Substitutions in a minibinder directed at a bacterial ABC transporter ATPase

The site on this target, the ATPase component of a bacterial ABC-type multidrug transport system, posed two chemical demands at once. Its strands offered backbone amides and carbonyls in need of hydrogen-bond partners, while its hydrophobic side chains, bordered by charged ones, called for a matching nonpolar surface. All structures and binding effects described here were computed by a structure prediction model, and none was measured experimentally.

Target sequence: MSREARLYVLDEPIGGVDPAARDYILNTIINNYPPTSTVLISTHLISDIEPILDEIIFLKDGKVVRQGNVDDIRYESGESIDQLFRQEFKA

Starting binder sequence: MRVRIRRRNGEPVIVFDPDDDDEAIREAARQALEFLGVKPDEETIEKIAEVFRKAAAGEKSKVIISRDN

A model of the two together, with the target as the first chain:
């Protein structure tokens, strides 16, 4: 049994992808990484990816402006992650 | 120090030993952020290092980093 931890880093994995293919790529991410691994995903397409998230880190100008467990954050704020992203970044 | 970065289909896979010290874990966090094009400050490095420490403890996570660019 391996004692090594693995972290997979994906940069905008669904950016530039046809909307019809986005669900396929997200399901591939969910299903193809070992259960002992962590996947770090950089994206601005929050509503598309929110169903698979466990934790979030919002960065603004290289600084963490929010971090936490998705379930906890939604419980505490009463809002979806996409709503919180829009609030933090004044899109 | 056992932090290594490998490539899988052109994307980095960070591999580290659960027994690595905090400096090694923070360096892995810094390299991951630089790959993503983020100029990290110390707080950001520490937050990502926390994710790595959870992974070393066997906690599985899908974590998003979202940024304004």
């Amino acid at each position: 049994m391996s004692r090594e931890a693995r972290l997979y880093v994906l940069d905008e994995p669904i950016g530039g992808v046809d909307p019809a293919a986005r669900d396929y790529i997200l399901n591939t991410i969910i299903n193809n990484y070992p259960p002992t691994s962590t996947v770090l995903i950089s994206t601005h397409l929050i509503s598309d990816i929110e169903p698979i998230l466990d934790e979030i880190i919002f960065l603004k100008d290289g600084k963490v402006v929010r971090q936490g467990n998705v379930d906890d954050i939604r419980y505490e704020s009463g809002e979806s992650i996409d709503q919180l992203f829009r609030q933090e970044f004044k899109a | 120090m056992r932090v290594r970065i490998r490539r899988r289909n052109g994307e980095p896979v960070i591999v580290f030993d659960p027994d690595d010290d905090d400096e090694a874990i923070r360096e892995a966090a810094r390299q991951a952020l630089e790959f993503l094009g983020v100029k990290p400050d110390e707080e950001t490095i520490e937050k990502i290092a926390e994710v790595f420490r959870k992974a070393a403890a066997g906690e599985k996570s899908k974590v998003i980093i979202s940024r304004d660019n």

In the starting complex, the second strand of the 69-residue binder paired with target Ala5, Leu7 and Val9. Its third strand ran between two target segments, Val39 to Thr43 and Asp54 to Leu59, and its two helices added side-chain contacts. Each candidate was compared with the parent sequence, meaning the best design up to that point.

Candidate 1, K62R/I64A, was more likely to bind, by the model, and became the parent sequence. Both third-strand positions kept their backbone pairing. Binder Arg62 added a hydrogen bond to the backbone of target Ser37, while Ala64 stayed against target Leu53 but gave up Thr43 and Ile56. Either the reach of arginine or reduced crowding around alanine may have helped.

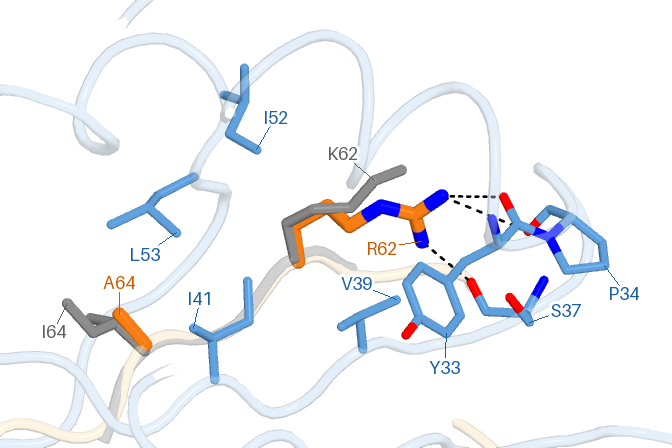
K62R/I64A is shown near target Ser37, Val39 and Leu53, with old side chains in gray, new ones in orange and target residues in blue. The close-ups each come from a single predicted structure, whose polar contacts are dashed; a bond that most other predictions lack is treated as absent in the text.

Candidate 2, V38L, was predicted to diminish binding and was discarded. This binder loop position touched target Leu59 with either side chain, so the extra carbon found no new partner. Contacts shifted elsewhere, including loss of the bond from binder Arg62 to target Ser37.

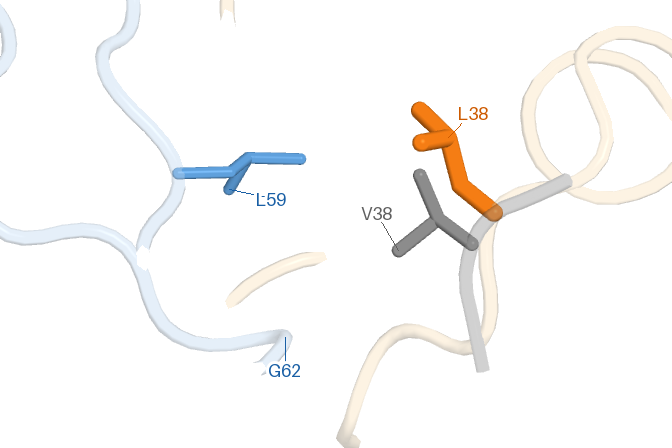
V38L is shown beside target Leu59 and Gly62.

Candidate 3, P12A, was predicted to boost binding and was carried forward. Like proline, alanine in the second strand paired with target Val9 and lay against it. Nearby, binder Gly10 gained a backbone hydrogen bond with target Asp11, and binder Glu11 a hydrogen bond to target Tyr33. Binder Arg2 also formed a salt bridge with target Glu4. Removing the rigid ring may have let the strand pairing extend.

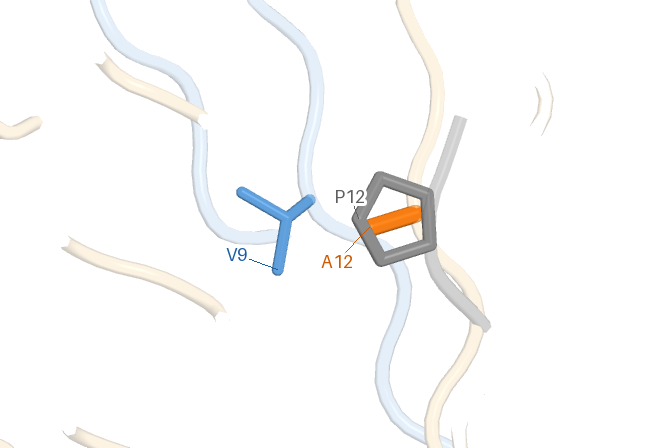
P12A is shown next to target Val9.

Candidate 4, I14E/R62I/A64I, was less likely to bind, by the model, and was dropped. Binder Ile14 had made backbone and nonpolar contact with target Leu7, whereas Glu14 had no stable partner. Binder Ile62 lost the hydrogen bond to target Ser37, although Ile64 reached target Thr43, Ile46 and Ile56. A charge at a hydrophobic strand position was a plausible cause, but it was not tested alone.

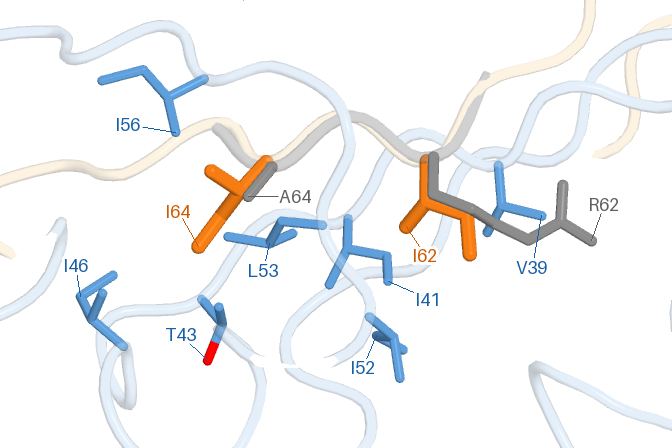
R62I/A64I is shown among target Thr43, Ile46, Ile52, Leu53 and Ile56.

Candidate 5, I65L/S66F, boosted predicted binding and became the parent sequence. In the third strand, Ser66 had touched target Phe58 and Phe85. Phe66 extended into a largely hydrophobic pocket that also included target Thr43, Ile46, Ile49, Leu53, Ile56 and Ile81. Binder Leu65 kept its backbone pairing but lost contact with target Leu40 and Ile57. Replacing a hydroxyl with nonpolar surface may have suited the pocket, though the two effects were not separated.

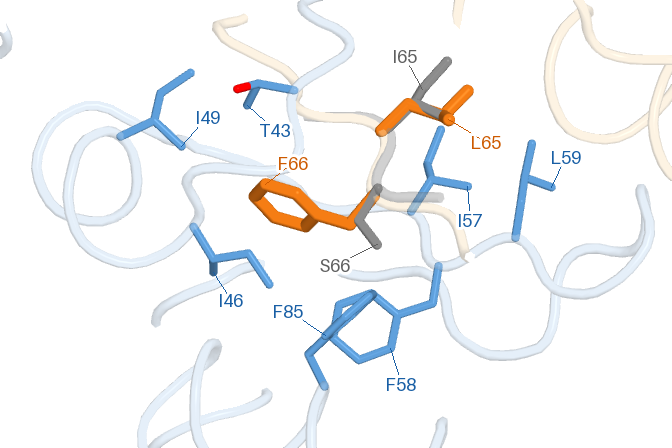
I65L/S66F is shown with target Ile46, Ile49, Phe58, Leu59 and Phe85.

Candidate 6, K60P/F66A, was more likely to bind, by the model, and both substitutions were kept. In the loop before the third strand, Lys60 had met only target Thr36, while Pro60 rested against Pro35, Thr36 and Ser37. Binder Ala66 gave up much of the pocket but retained target Ile46, Phe58 and Phe85. Proline may have steadied the entry to the strand, and filling the pocket was evidently not required for a predicted gain.

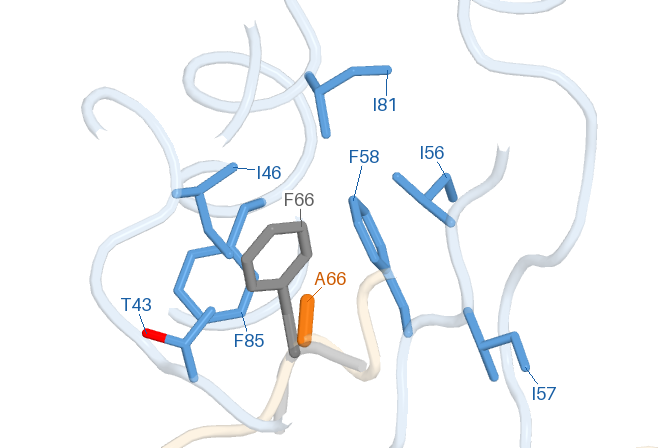
F66A is shown with target Ile46, Phe58, Ile81 and Phe85.

Candidate 7, K47R/K54R, left predicted binding about the same, and the parent sequence stood. On the second helix, Arg47 stayed against target Val64 and added hydrogen bonds to Gln67, while Arg54 preserved the salt bridge with target Glu55. Both exchanges conserved charge, and the new bonds may merely have replaced bonds to water.

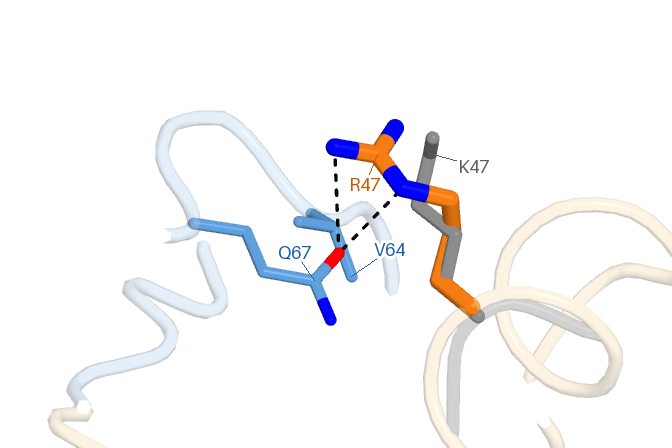
K47R is shown beside target Val64 and Gln67.

Candidate 8, K47R/S61M, was about as likely to bind as the parent sequence, by the model, and was not adopted. Binder Arg47 again reached target Gln67. At the start of the third strand, Met61 added contact with target Glu55 and kept the bonds to Thr38 and Val39, which came from its backbone and did not need serine.

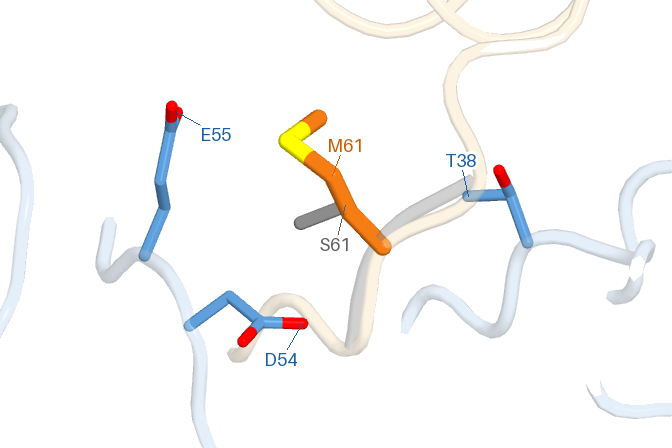
S61M is shown near target Thr38, Asp54 and Glu55.

Candidate 9, P40L/R67P, diminished predicted binding and was set aside. Binder loop residue Pro40 had only grazed target Gly62, and leucine made no lasting contact. In the third strand, Pro67 exchanged arginine's hydrogen bonds with target Ser42 and Thr43 for contact with His44. Proline lacks an amide hydrogen and restricts the backbone, which may have disturbed the pairing.

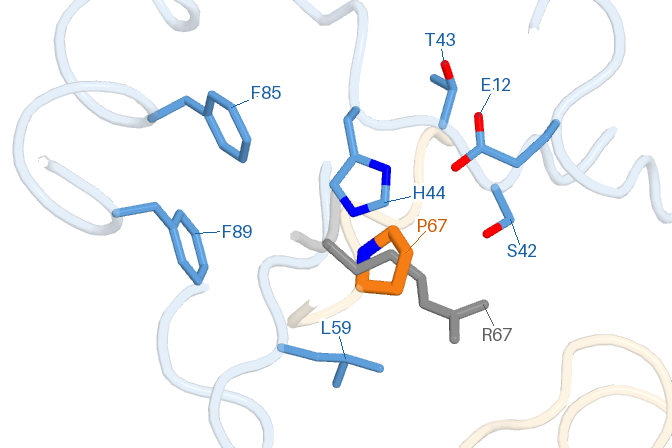
R67P is shown with target Ser42, Thr43 and His44.

Candidate 10, E11M/V13I/V15M, was far less likely to bind, by the model, and was rejected. Along the second strand, Ile13 and Met15 still touched target Tyr8 and Arg6, respectively. Binder Met11 remained against target Leu10 but lost glutamate's hydrogen bond to Tyr33. That loss may have contributed, but the contacts did not fully explain so large a decline.

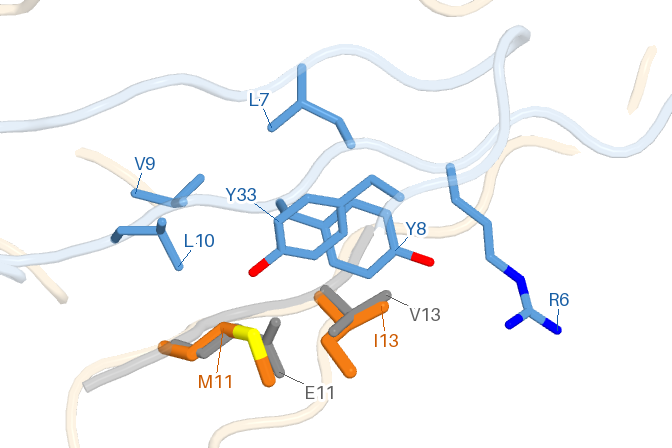
E11M/V13I is shown beside target Tyr8, Leu10 and Tyr33.

Candidate 11, K47R alone, made no appreciable difference to predicted binding and was not kept. Arginine again added hydrogen bonds to target Gln67 while touching Val64, showing that extra polar contacts need not improve a design.

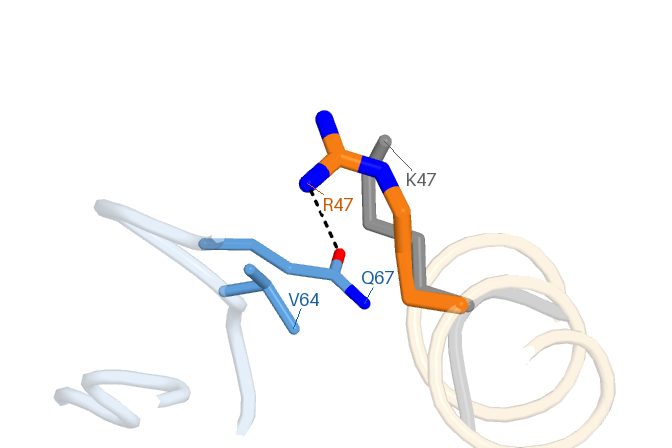
K47R is shown with target Val64 and Gln67.

Candidate 12, V13L/L36H/K54N, was predicted to diminish binding, so the parent sequence remained. Binder Leu13 touched target Arg6 as well as Tyr8. On the first helix, His36 kept leucine's target neighbors, Val9, Asp11 and Ser42, but presented a more polar surface. Neutral Asn54 lost the salt bridge to target Glu55. Any of the three could have been responsible.

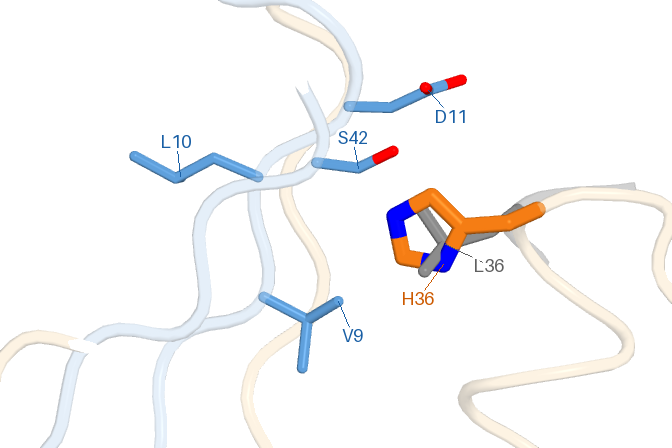
L36H is shown near target Val9, Asp11 and Ser42.

Candidate 13, D41S/A66M, was less likely to bind, by the model, and was discarded. Serine at binder loop position 41 removed a salt bridge with target Lys63. Binder Met66 added target Thr43 and His44 to alanine's contacts. The lost charge pair, or the cost of accommodating a long flexible chain, may have outweighed the added contact.

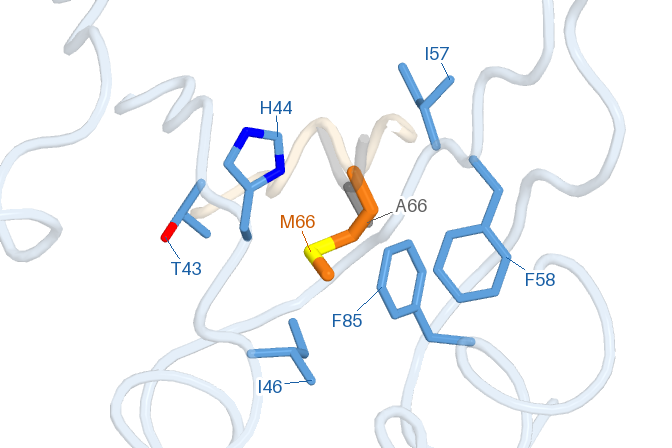
A66M is shown among target Thr43, His44, Ile46, Phe58 and Phe85.

Candidate 14, L36R/K47E, sharply diminished predicted binding and was dropped. Binder Arg36 formed a salt bridge with target Asp11 and a hydrogen bond to Ser42, but lost contact with target Val9, as did binder Ala12 and Phe35. Binder Glu47 still touched target Val64. The new polar bonds may have been poor compensation for uncovering Val9, although the charge reversal could also have mattered.

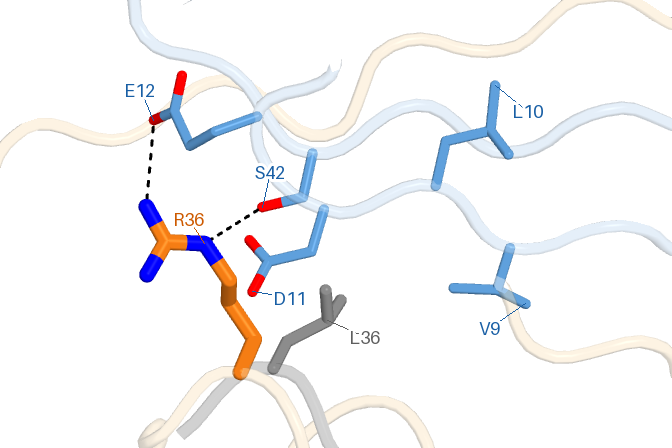
L36R is shown with target Val9, Asp11 and Ser42.

Candidate 15, A66K, was far less likely to bind, by the model, and was rejected. Lysine kept the backbone pairing and gained hydrogen bonds to target His44, yet lay against Ile46, Phe58 and Phe85. As a lone substitution, it suggested a steep cost for bringing a charged group into these hydrophobic surroundings.

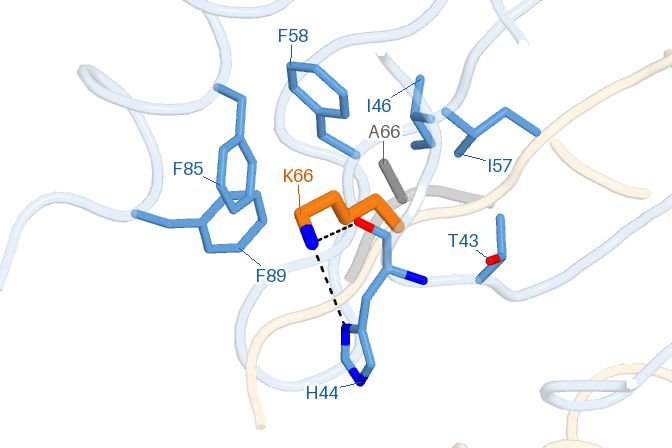
A66K is shown beside target His44, Ile46, Phe58 and Phe85.

Candidate 16, L36T/V51M/A66W, was predicted to diminish binding greatly and was not retained. Binder Thr36 lost target Val9 and Asp11, while Met51 on the second helix reached target Leu40. Binder Trp66 added contact with target His44, and the adjacent Arg67 lost its backbone bond to target Thr43. Reduced cover at position 36 and crowding by the indole ring were both plausible causes.

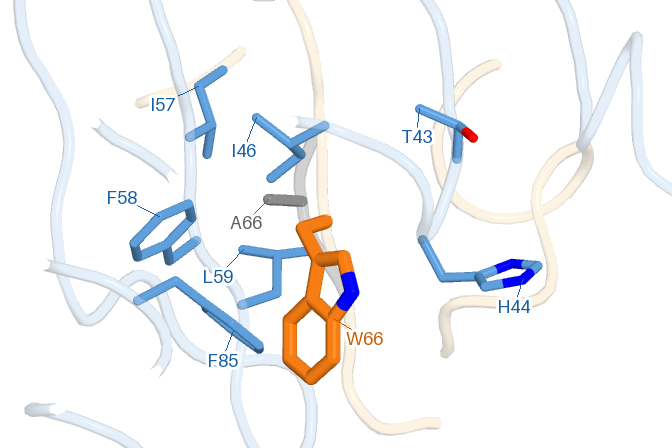
A66W is shown with target Thr43, His44, Phe58 and Phe85.

Candidate 17, A64D/R67M, was less likely to bind, by the model, and was set aside. Binder Asp64 hydrogen-bonded to the backbone of target Thr43 but placed a carboxylate beside Leu53. Binder Met67 touched target Leu59 in place of arginine's bonds to Ser42 and Thr43, and binder Leu65 also lost its pairing with Thr43. The end of the strand may therefore have been less secure.

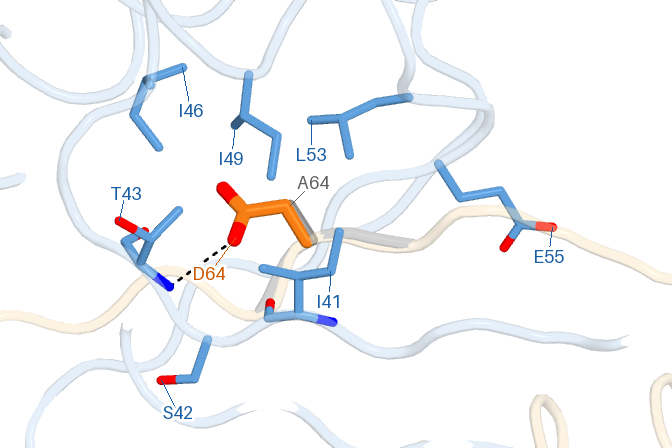
A64D is shown near target Thr43, Leu53 and Glu55.

Candidate 18, P40A/I48L/D68P, was predicted to boost binding and became the parent sequence. Binder Ala40 remained at the fringe of the interface, and position 48 on the second helix shifted from target Ile57 to Leu40. Binder Pro68 offered target Phe89 a nonpolar ring in place of a carboxylate, and binder Arg67 regained a salt bridge with target Asp11. Better hydrophobic matching may explain the gain, but no single substitution could be credited.

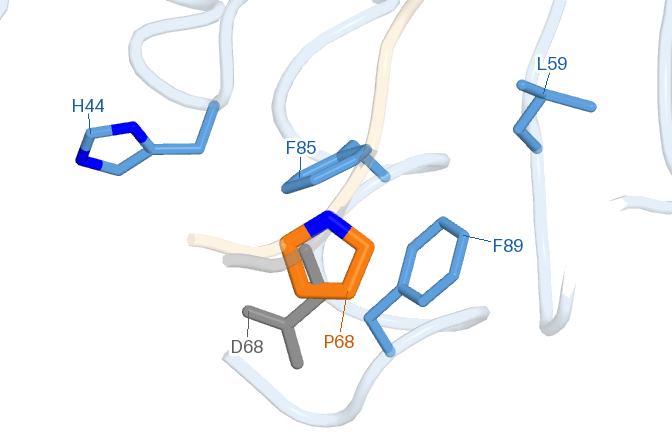
D68P is shown with target His44, Leu59, Phe85 and Phe89.

Candidate 19, L65I/A66S, diminished predicted binding and was not adopted. Binder Ile65 added contact with target Leu40, whereas Ser66 lost target Ile46 and Arg67 lost its backbone bond to target Thr43. The result was consistent with a hydroxyl being ill suited to the pocket, though a preference for leucine at position 65 would also fit.

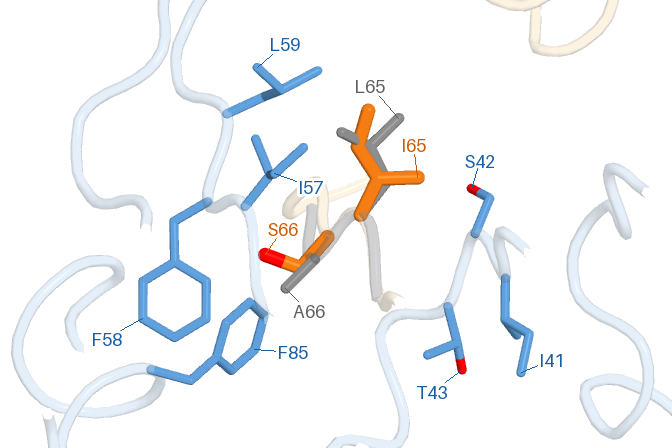
L65I/A66S is shown among target Thr43, Ile57, Phe58, Leu59 and Phe85.

The best design overall was candidate 18, which carried P12A/P40A/I48L/K60P/K62R/I64A/I65L/S66A/D68P. By the model, it was far more likely to bind than the starting design, and its interface was predicted with confidence.

Final binder sequence: MRVRIRRRNGEAVIVFDPDDDDEAIREAARQALEFLGVKADEETIEKLAEVFRKAAAGEPSRVALARPN

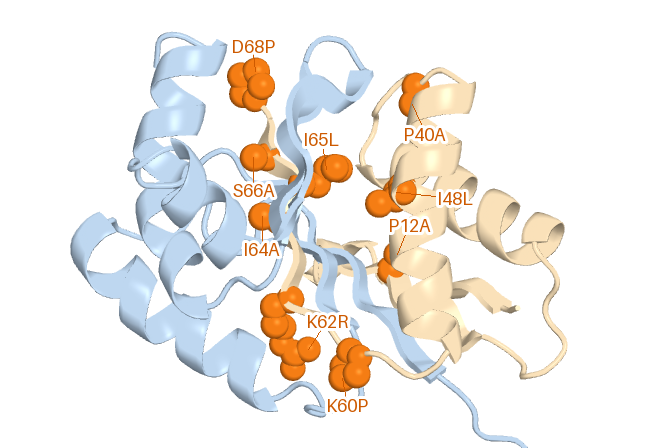
The whole final complex is shown with the target in pale blue, the binder in pale orange and the side chains that differ from the start as orange spheres.

For this target, the predictions favored a binder built on continuous backbone pairing, with binder residues 10 to 16 alongside target Ala5 to Asp11, and binder residues 61 to 67 between two target strands. The favored second strand had alanine at 12, glutamate at 11 near target Tyr33, and hydrophobic Ile14 against target Leu7. The favored third strand had small nonpolar residues at 64 and 66, leucine at 65, hydrogen-bonding arginines at 62 and 67, and flanking prolines at 60 and 68. Around the strands, binder Leu36 and Leu48 covered target Val9 and Leu40, while binder Asp41 and Lys54 paired with target Lys63 and Glu55.

Most of these preferences rested on combined substitutions. Single substitutions favored alanine over proline at binder position 12, were indifferent between lysine and arginine at 47, and disfavored leucine at 38 and especially lysine at 66. More tentatively, the predictions argued against charges at 14 or 64, polar residues at 36, proline at 67, and serine, methionine or tryptophan in place of Ala66.